Biochemist: A phenylalanine sits on a helix in this site on the phosphocarrier protein HPr from Planctomycetota, facing our nanobody.

The target is: MPQEEQPVATRRVVVREPNGLHMRPAETVARTAMRFDATITLMQGDHRVDAKSIFDLITLAAEEGSELDLRAEGPDAEAAAETLATLFKNKFETPPSPGGEPPAK

The starting nanobody, numbered sequentially along its chain, is: EVQLVESGGGVVQPGGSLRLSCAASGFTFSSYVMYWYRQAAGIERELIAAISTSGSAYYVDSVKGRFTISRDNSENTMYLQMNSLRAEDTGLYYCATELRIGGGKSKRYWGQGTLVTVSS

Predicted complex (target, then binder):
């Protein structure tokens, strides 16, 4: 029997960075998202973007206080959603450093 | 066989200028956003600039006004003009891109880096 359904996890996150989801926070989100196999989408109203793309994240132009819907779909969806939601809660102040290795492969 | 090859690094005095190049092959260059990262000794690799497919440029605060990112889609090459260089700009400079590889996944590709040394 083929497995066509994938786990889905959703979270509502708030941009807490004073200058919004600018280039540095966007890079942190994308680098963190790349650790997971799930497809990860951030949405602000009708604007949906790939959380693994720094450029796409910047196009949200999300200011401090913006609420975004996060949706992860894939084998590690719950872990991805929880990790990214935690990143937003911590205002990107605790970088998920991989100890000198390049971002996700 | 995606390849990104940086060049143009060297030794320069504070206040000096360098122009870095990133030659790209193995993918449709004009269809992808390109990035510059740098890595100082003992520090994680950091994003410093991005350029959209249409040439719109984005910078981190520490390089705004000093660095200019550009691209020439006909030559499959991205550039970083670095002016008013400071000692803290010393490091390995990498170009990077994110390619869509199917199934909702993306993969980031890196060059080997070019060394910039700013010394008095």
């Amino acid at each position: 029997m083929p497995q066509e359904e994938q786990p889905v996890a959703t979270r509502r996150v708030v941009v807490r960075e004073p200058n919004g989801l600018h280039m540095r926070p966007a890079e942190t989100v994308a680098r963190t998202a790349m650790r997971f196999d799930a497809t990860i989408t951030l949405m602000q109203g009708d604007h949906r973007v790939d959380a693994k793309s720094i450029f796409d994240l910047i196009t949200l132009a999300a200011e401090e206080g913006s609420e975004l819907d996060l949706r992860a779909e894939g084998p590690d969806a719950e872990a991805a959603a929880e990790t990214l939601a935690t990143l937003f809660k911590n205002k990107f102040e605790t970088p998920p450093s991989p100890g000198g290795e390049p971002p996700a492969k | 066989e995606v390849q990104l090859v940086e060049s143009g690094g060297g030794v320069v005095q504070p206040g000096g200028s360098l122009r870095l190049s990133c030659a790209a092959s193995g993918f449709t260059f004009s269809s992808y956003v390109m990035y510059w990262y740098r890595q100082a000794a003992g520090i994680e690799r950091e994003l410093i600039a991005a350029i959209s497919t249409s040439g719109s440029a984005y910078y981190v605060d520490s390089v705004k006004g000093r660095f200019t990112i550009s691209r020439d889609n006909s030559e499959n090459t991205m550039y970083l003009q670095m002016n008013s260089l400071r000692a803290e700009d010393t490091g390995l400079y990498y170009c990077a891109t994110e390619l869509r590889i199917g199934g909702g996944k993306s993969k980031r590709y890196w060059g080997q880096g070019t060394l910039v040394t700013v010394s008095s």

Structural biologist: That is HPr's Phe55. All structures and binding effects here are computed and would need experiments to confirm them.

Biochemist: The first round puts asparagine in place of the nanobody's Val33, which meets that ring from CDR1. Should I expect binding to change?

Structural biologist: Yes, it is predicted to improve greatly, making this the current lead. Asn33 keeps the contact, while the nanobody's Tyr35 gains packing against HPr's Phe55, and its Glu98 against HPr's Met34 and Ile54. The interface may settle more snugly.

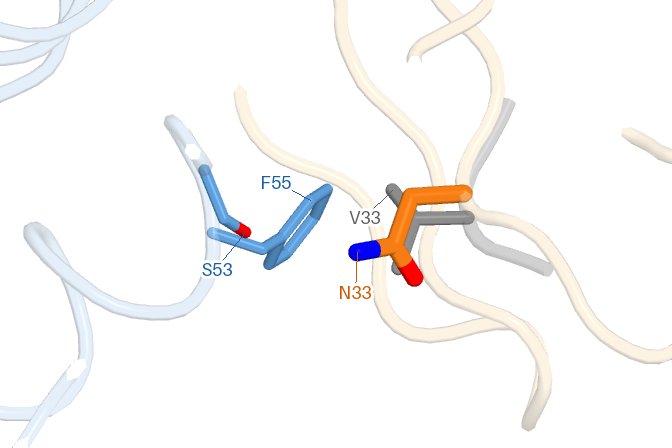
Asparagine (orange) in place of Val33 (gray), with HPr's Ser53 and Phe55 (blue). Only one of the repeated predictions is pictured each time, with dashes for its possible hydrogen bonds; some don't hold up in repeat predictions, and the text doesn't count them.

Biochemist: How does phenylalanine in place of that Asn33 rank against the lead?

Structural biologist: The lead is predicted to bind far more strongly. The variant has no reliable pose, perhaps because another ring cannot fit.

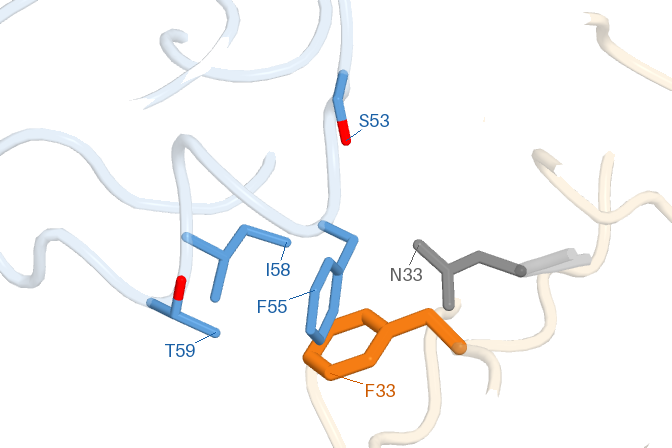
Phenylalanine in place of Asn33, with HPr's Ser53, Phe55, Ile58 and Thr59.

Biochemist: CDR2's Ala50 touches HPr's Met23 and Phe55, and CDR3's Arg100 forms salt bridges with HPr's Asp50 and Asp56. Do phenylalanine and histidine in their respective places make a stronger binder?

Structural biologist: No, a far weaker one in prediction, with no dependable placement. Crowding or lost charge pairing could each be responsible.

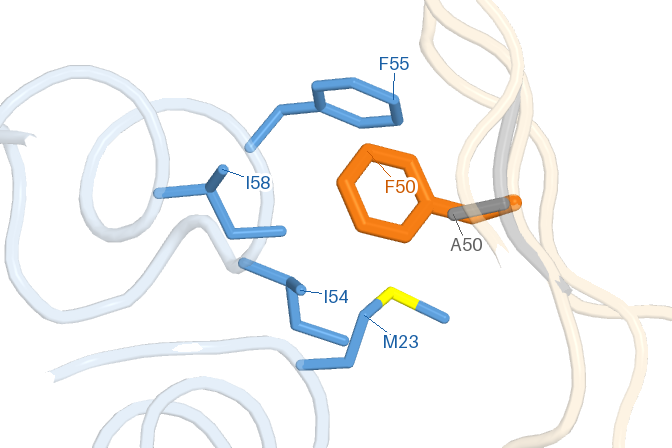
Phenylalanine in place of Ala50, overlaid on the earlier pose, with HPr's Met23, Ile54, Phe55 and Ile58.

Biochemist: Take lysine in place of CDR2's Ile51, which grazes HPr's Phe55. Stronger or weaker?

Structural biologist: Neither; predicted binding is about equal, and the lead stays. Lysine makes no lasting contact, and the nanobody's Tyr35 loses its packing against that ring, apparently at little cost.

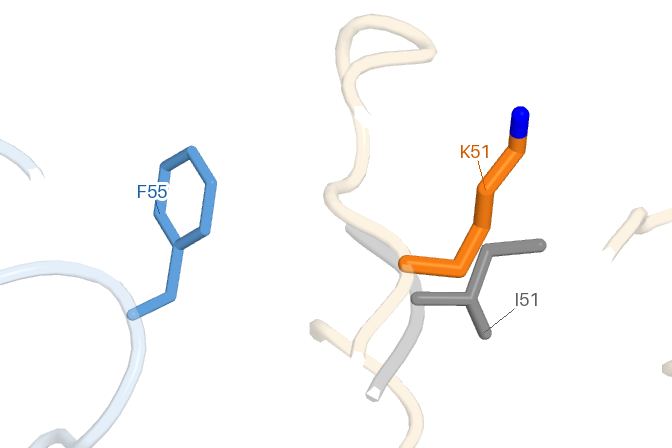
Lysine in place of Ile51, with HPr's Phe55.

Biochemist: What follows from histidine in place of CDR3's Lys105, which rests against HPr's Asp37?

Structural biologist: Predicted binding weakens. Histidine keeps that contact, but the nanobody's Glu98 loses packing against HPr's Met34 and Ile54, as does its Ser106 against HPr's Lys52. The ring may disturb the loop.

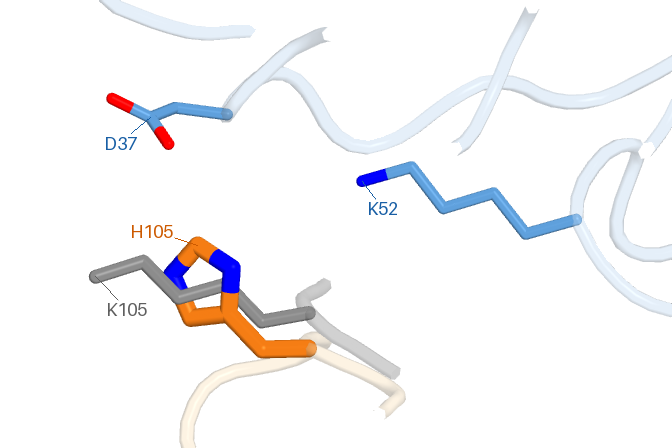
Histidine in place of Lys105, with HPr's Asp37 and Lys52.

Biochemist: CDR2's Ser52 lies against HPr's Phe55. Does tyrosine in its place leave binding intact?

Structural biologist: No, predicted binding falls sharply, and no convincing pose emerges. Serine probably occupies a space too tight for tyrosine.

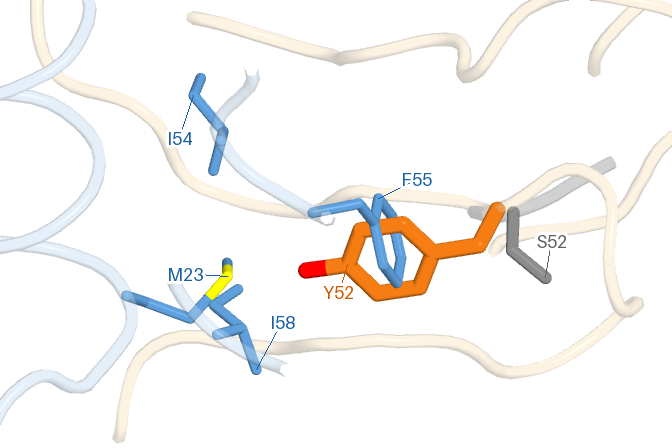
Tyrosine in place of Ser52, overlaid on the earlier pose, with HPr's Met23, Ile54, Phe55 and Ile58.

Biochemist: In CDR3, Ser106 touches HPr's Lys52, while Arg108 pairs with HPr's Glu27 and touches its Met34. Rank arginine in place of Ser106, plus leucine in place of Arg108, against the lead.

Structural biologist: The variant is predicted stronger and becomes the current lead. Arg106 keeps serine's contact and adds a salt bridge to HPr's Asp50, Leu108 meets HPr's Arg31, and the nanobody's Asn33 gains a hydrogen bond to HPr's Ser53. The new charge pair may help, as may removing a positive charge near that target arginine, but neither swap is isolated.

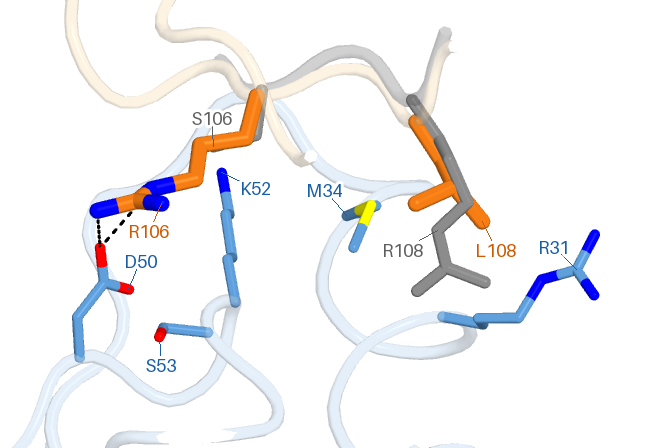
Arginine in place of Ser106 and leucine in place of Arg108, the old binder overlaid on the new pose, with HPr's Arg31, Met34, Asp50, Lys52 and Ser53.

Biochemist: CDR1's Tyr35 touches HPr's Ile54 and Phe55, hydrogen-bonding to the latter's backbone. Is binding stronger with aspartate there and leucine in place of the salt-bridging Arg106?

Structural biologist: No, it is computed to be far weaker, with no trustworthy pose. Losing the aromatic packing, the hydrogen bond or the charge pair could all contribute.

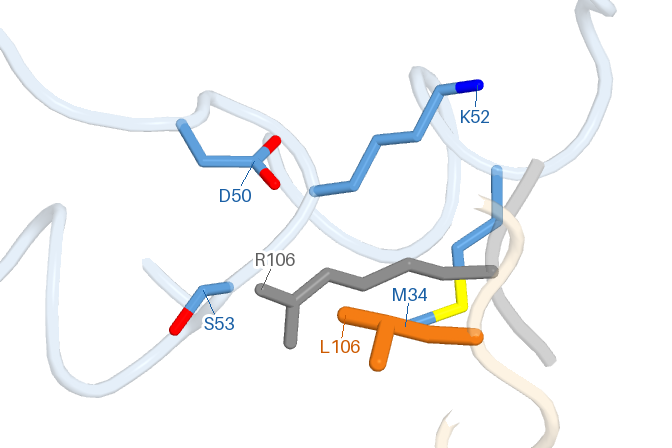
Leucine in place of Arg106, with HPr's Met34, Asp50, Lys52 and Ser53.

Biochemist: Now leucine in place of the nanobody's Ser52, beside HPr's Phe55. Stronger or weaker?

Structural biologist: Much weaker, the prediction says, and its placement is uncertain. Hydrophobicity apparently cannot make up for the added bulk.

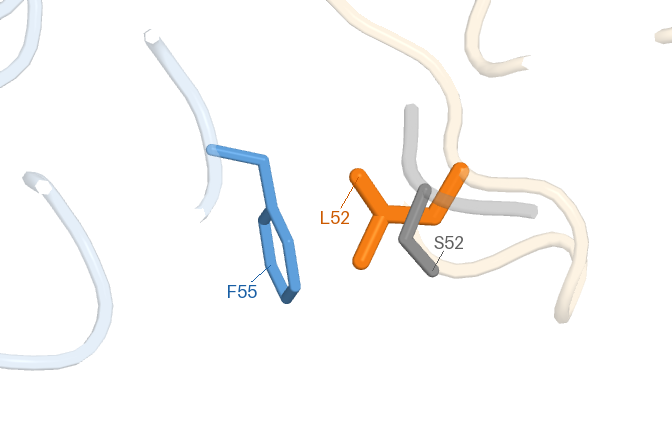
Leucine in place of Ser52, with HPr's Phe55.

Biochemist: What does tyrosine in place of that same Ser52 do in the current lead?

Structural biologist: Predicted binding again drops steeply, without a settled pose. The altered CDR3 does not seem to offset the likely crowding.

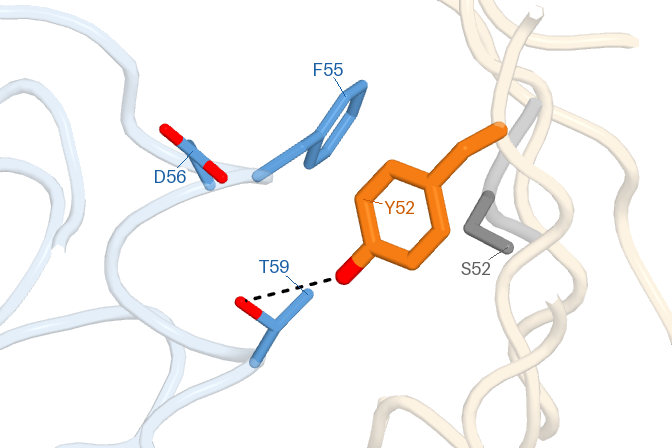
Tyrosine in place of Ser52, with HPr's Phe55, Asp56 and Thr59.

Biochemist: Should glycine in place of Lys105, the CDR3 residue against HPr's Asp37, change binding?

Structural biologist: Expect it to stay about the same, so the lead keeps lysine. Glycine only brushes HPr's Asp37 and Lys52. That suggests histidine's earlier penalty comes from adding its ring more than from losing lysine.

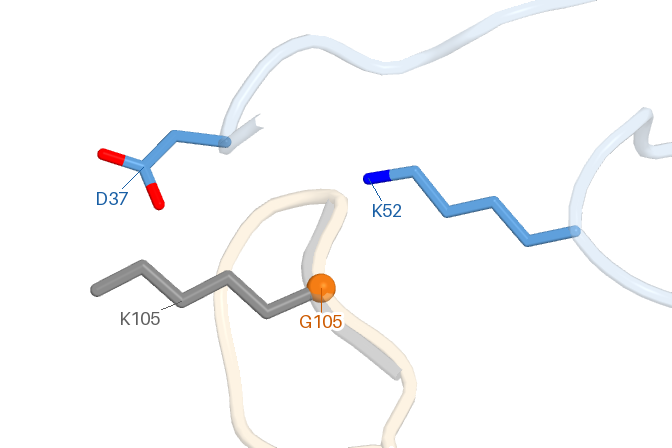
Glycine in place of Lys105, with HPr's Asp37 and Lys52.

Biochemist: Which binds better, the lead or a variant with arginine in place of Ile51, at the fringe of HPr's Phe55?

Structural biologist: The lead, as modelled. Arginine still only skims the ring. The nanobody's Ser56 gains contact with that ring, and a hydrogen bond to HPr's Ser53 passes from the nanobody's Asn33 to its Glu98. Its Leu47 and Ala50 lose HPr's Ile54 and Met23, respectively, so the cost looks indirect.

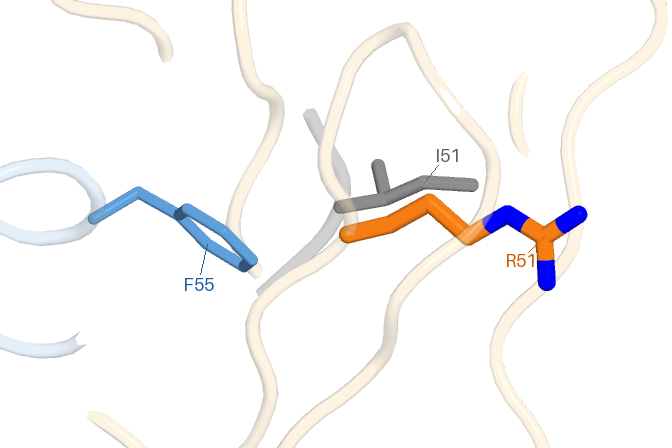
Arginine in place of Ile51, with HPr's Phe55.

Biochemist: Consider threonine in place of Ser52, against HPr's Phe55, with tyrosine in place of CDR3's Gly104, whose backbone hydrogen-bonds to HPr's Lys52. Is that stronger?

Structural biologist: No, it is predicted far weaker. Thr52 keeps the ring contact and Tyr104 meets HPr's Thr39, but the pose shifts. The nanobody's Glu46 and Arg106 reach HPr's Arg24 and Ser53, respectively, while its Asn33 and Tyr35 lose their hydrogen bonds and its Leu47 leaves HPr's Ile54. Either swap could cause the shift.

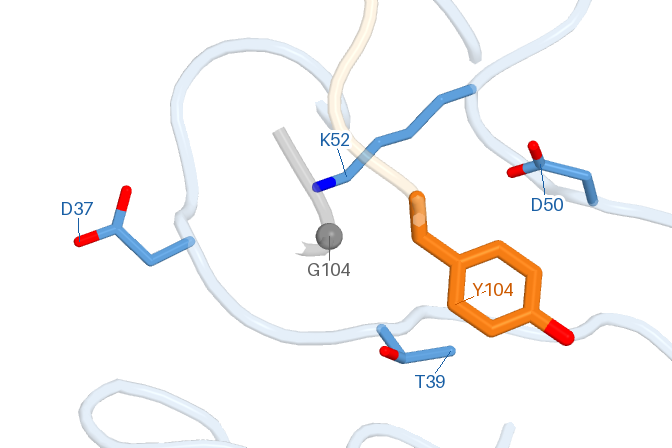
Tyrosine in place of Gly104, with HPr's Asp37, Thr39, Asp50 and Lys52.

Biochemist: Next is asparagine in place of Tyr35, which holds HPr's Ile54 and Phe55, with valine in place of CDR2's Ser56, which hardly reaches that ring. Stronger or weaker?

Structural biologist: Far weaker in prediction. Val56 meets the ring, but Asn35 only grazes HPr's Ile54. The nanobody's Ala50 loses the ring, and its Glu98 loses packing against HPr's Ser53 and the bond to HPr's Ile54 backbone. I suspect the missing tyrosine, though valine may contribute.

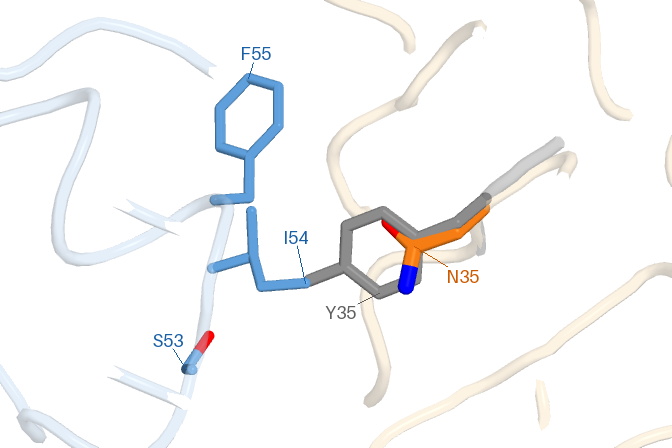
Asparagine in place of Tyr35, with HPr's Ser53, Ile54 and Phe55.

Biochemist: What is the consequence of phenylalanine in place of Ser52, next to HPr's Phe55?

Structural biologist: Modelled binding becomes much weaker, with no credible pose. There seems to be no room for the rings to stack.

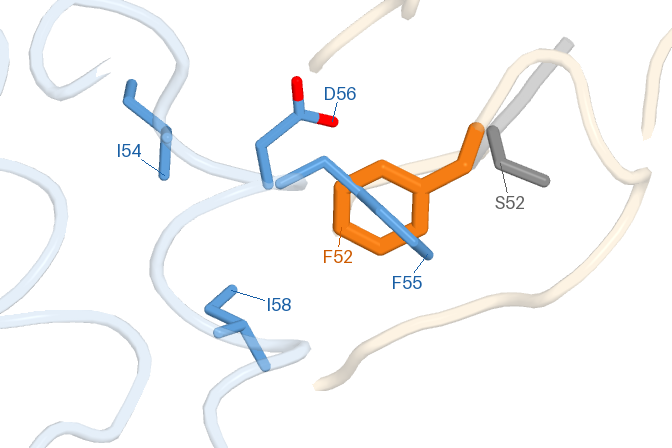
Phenylalanine in place of Ser52, overlaid on the earlier pose, with HPr's Ile54, Phe55, Asp56 and Ile58.

Biochemist: CDR2's Tyr58 leans on HPr's Phe55 and Ile58. Does aspartate in its place change binding?

Structural biologist: Yes, for the better in prediction, and this becomes the current lead. Asp58 touches HPr's Met23, which the nanobody's Ala50 releases, and the nanobody's Ser56 closes against HPr's Phe55. A smaller residue may let the loop approach, but the contacts do not explain why a negative charge suits.

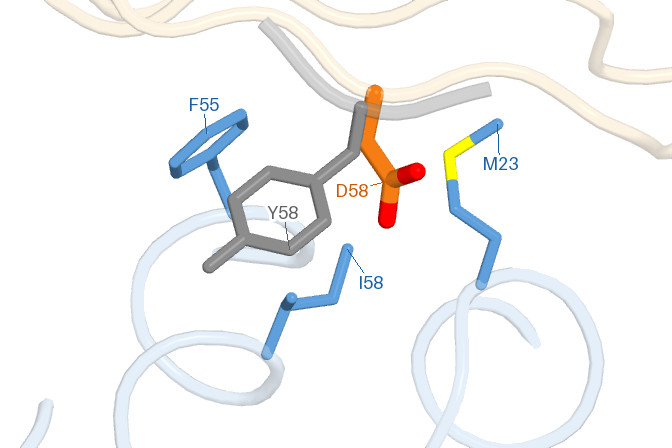
Aspartate in place of Tyr58, with HPr's Met23, Phe55 and Ile58.

Biochemist: The nanobody's Asn33 now touches HPr's Phe55 and hydrogen-bonds to HPr's Ser53 and Asp56. CDR3's Glu98 touches HPr's Met34 and bonds to HPr's Ser53 and Ile54 backbone. How does arginine in place of Asn33, with tryptophan in place of Glu98, rank?

Structural biologist: The lead is expected to bind far more strongly. The variant cannot be placed reliably; these larger side chains probably disrupt the hydrogen-bond network.

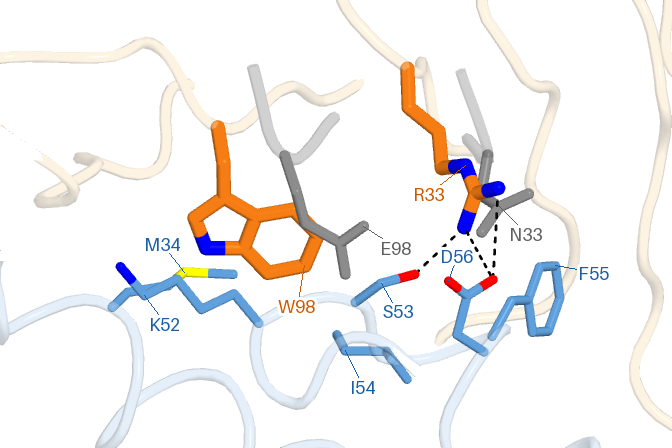
Arginine in place of Asn33 and tryptophan in place of Glu98, with HPr's Met34, Lys52, Ser53, Ile54, Phe55 and Asp56.

Biochemist: Which design is best overall?

Structural biologist: The one carrying Asn33, Asp58, Arg106 and Leu108. It has a confidently modelled interface and is predicted to bind far better than the start.

Its sequence is: EVQLVESGGGVVQPGGSLRLSCAASGFTFSSYNMYWYRQAAGIERELIAAISTSGSADYVDSVKGRFTISRDNSENTMYLQMNSLRAEDTGLYYCATELRIGGGKRKLYWGQGTLVTVSS

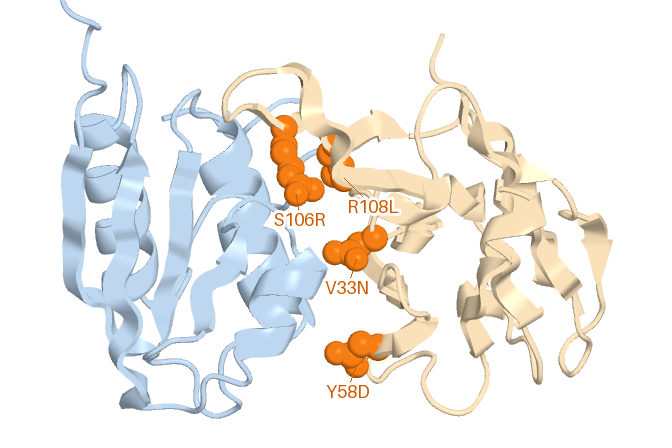
The final complex, with HPr pale blue, the nanobody pale orange and side chains differing from the start as orange spheres.

Biochemist: So what does this target want from a binder?

Structural biologist: The predictions favor a close fit around HPr's Phe55, built from the nanobody's compact, polar Asn33, aromatic Tyr35, small Ser52 and probably small Ala50, with aspartate preferred to tyrosine at 58. In CDR3, they favor Glu98 hydrogen-bonding to HPr's Ser53 and Ile54 backbone, Arg106 pairing with HPr's Asp50, and nonpolar Leu108 against HPr's Arg31. The evidence for binder positions 35, 50, 98, 106 and 108 comes only from paired swaps. In the nanobody, the predictions argue against phenylalanine at 33, arginine at 51, histidine at 105 and, most consistently, bulk at 52.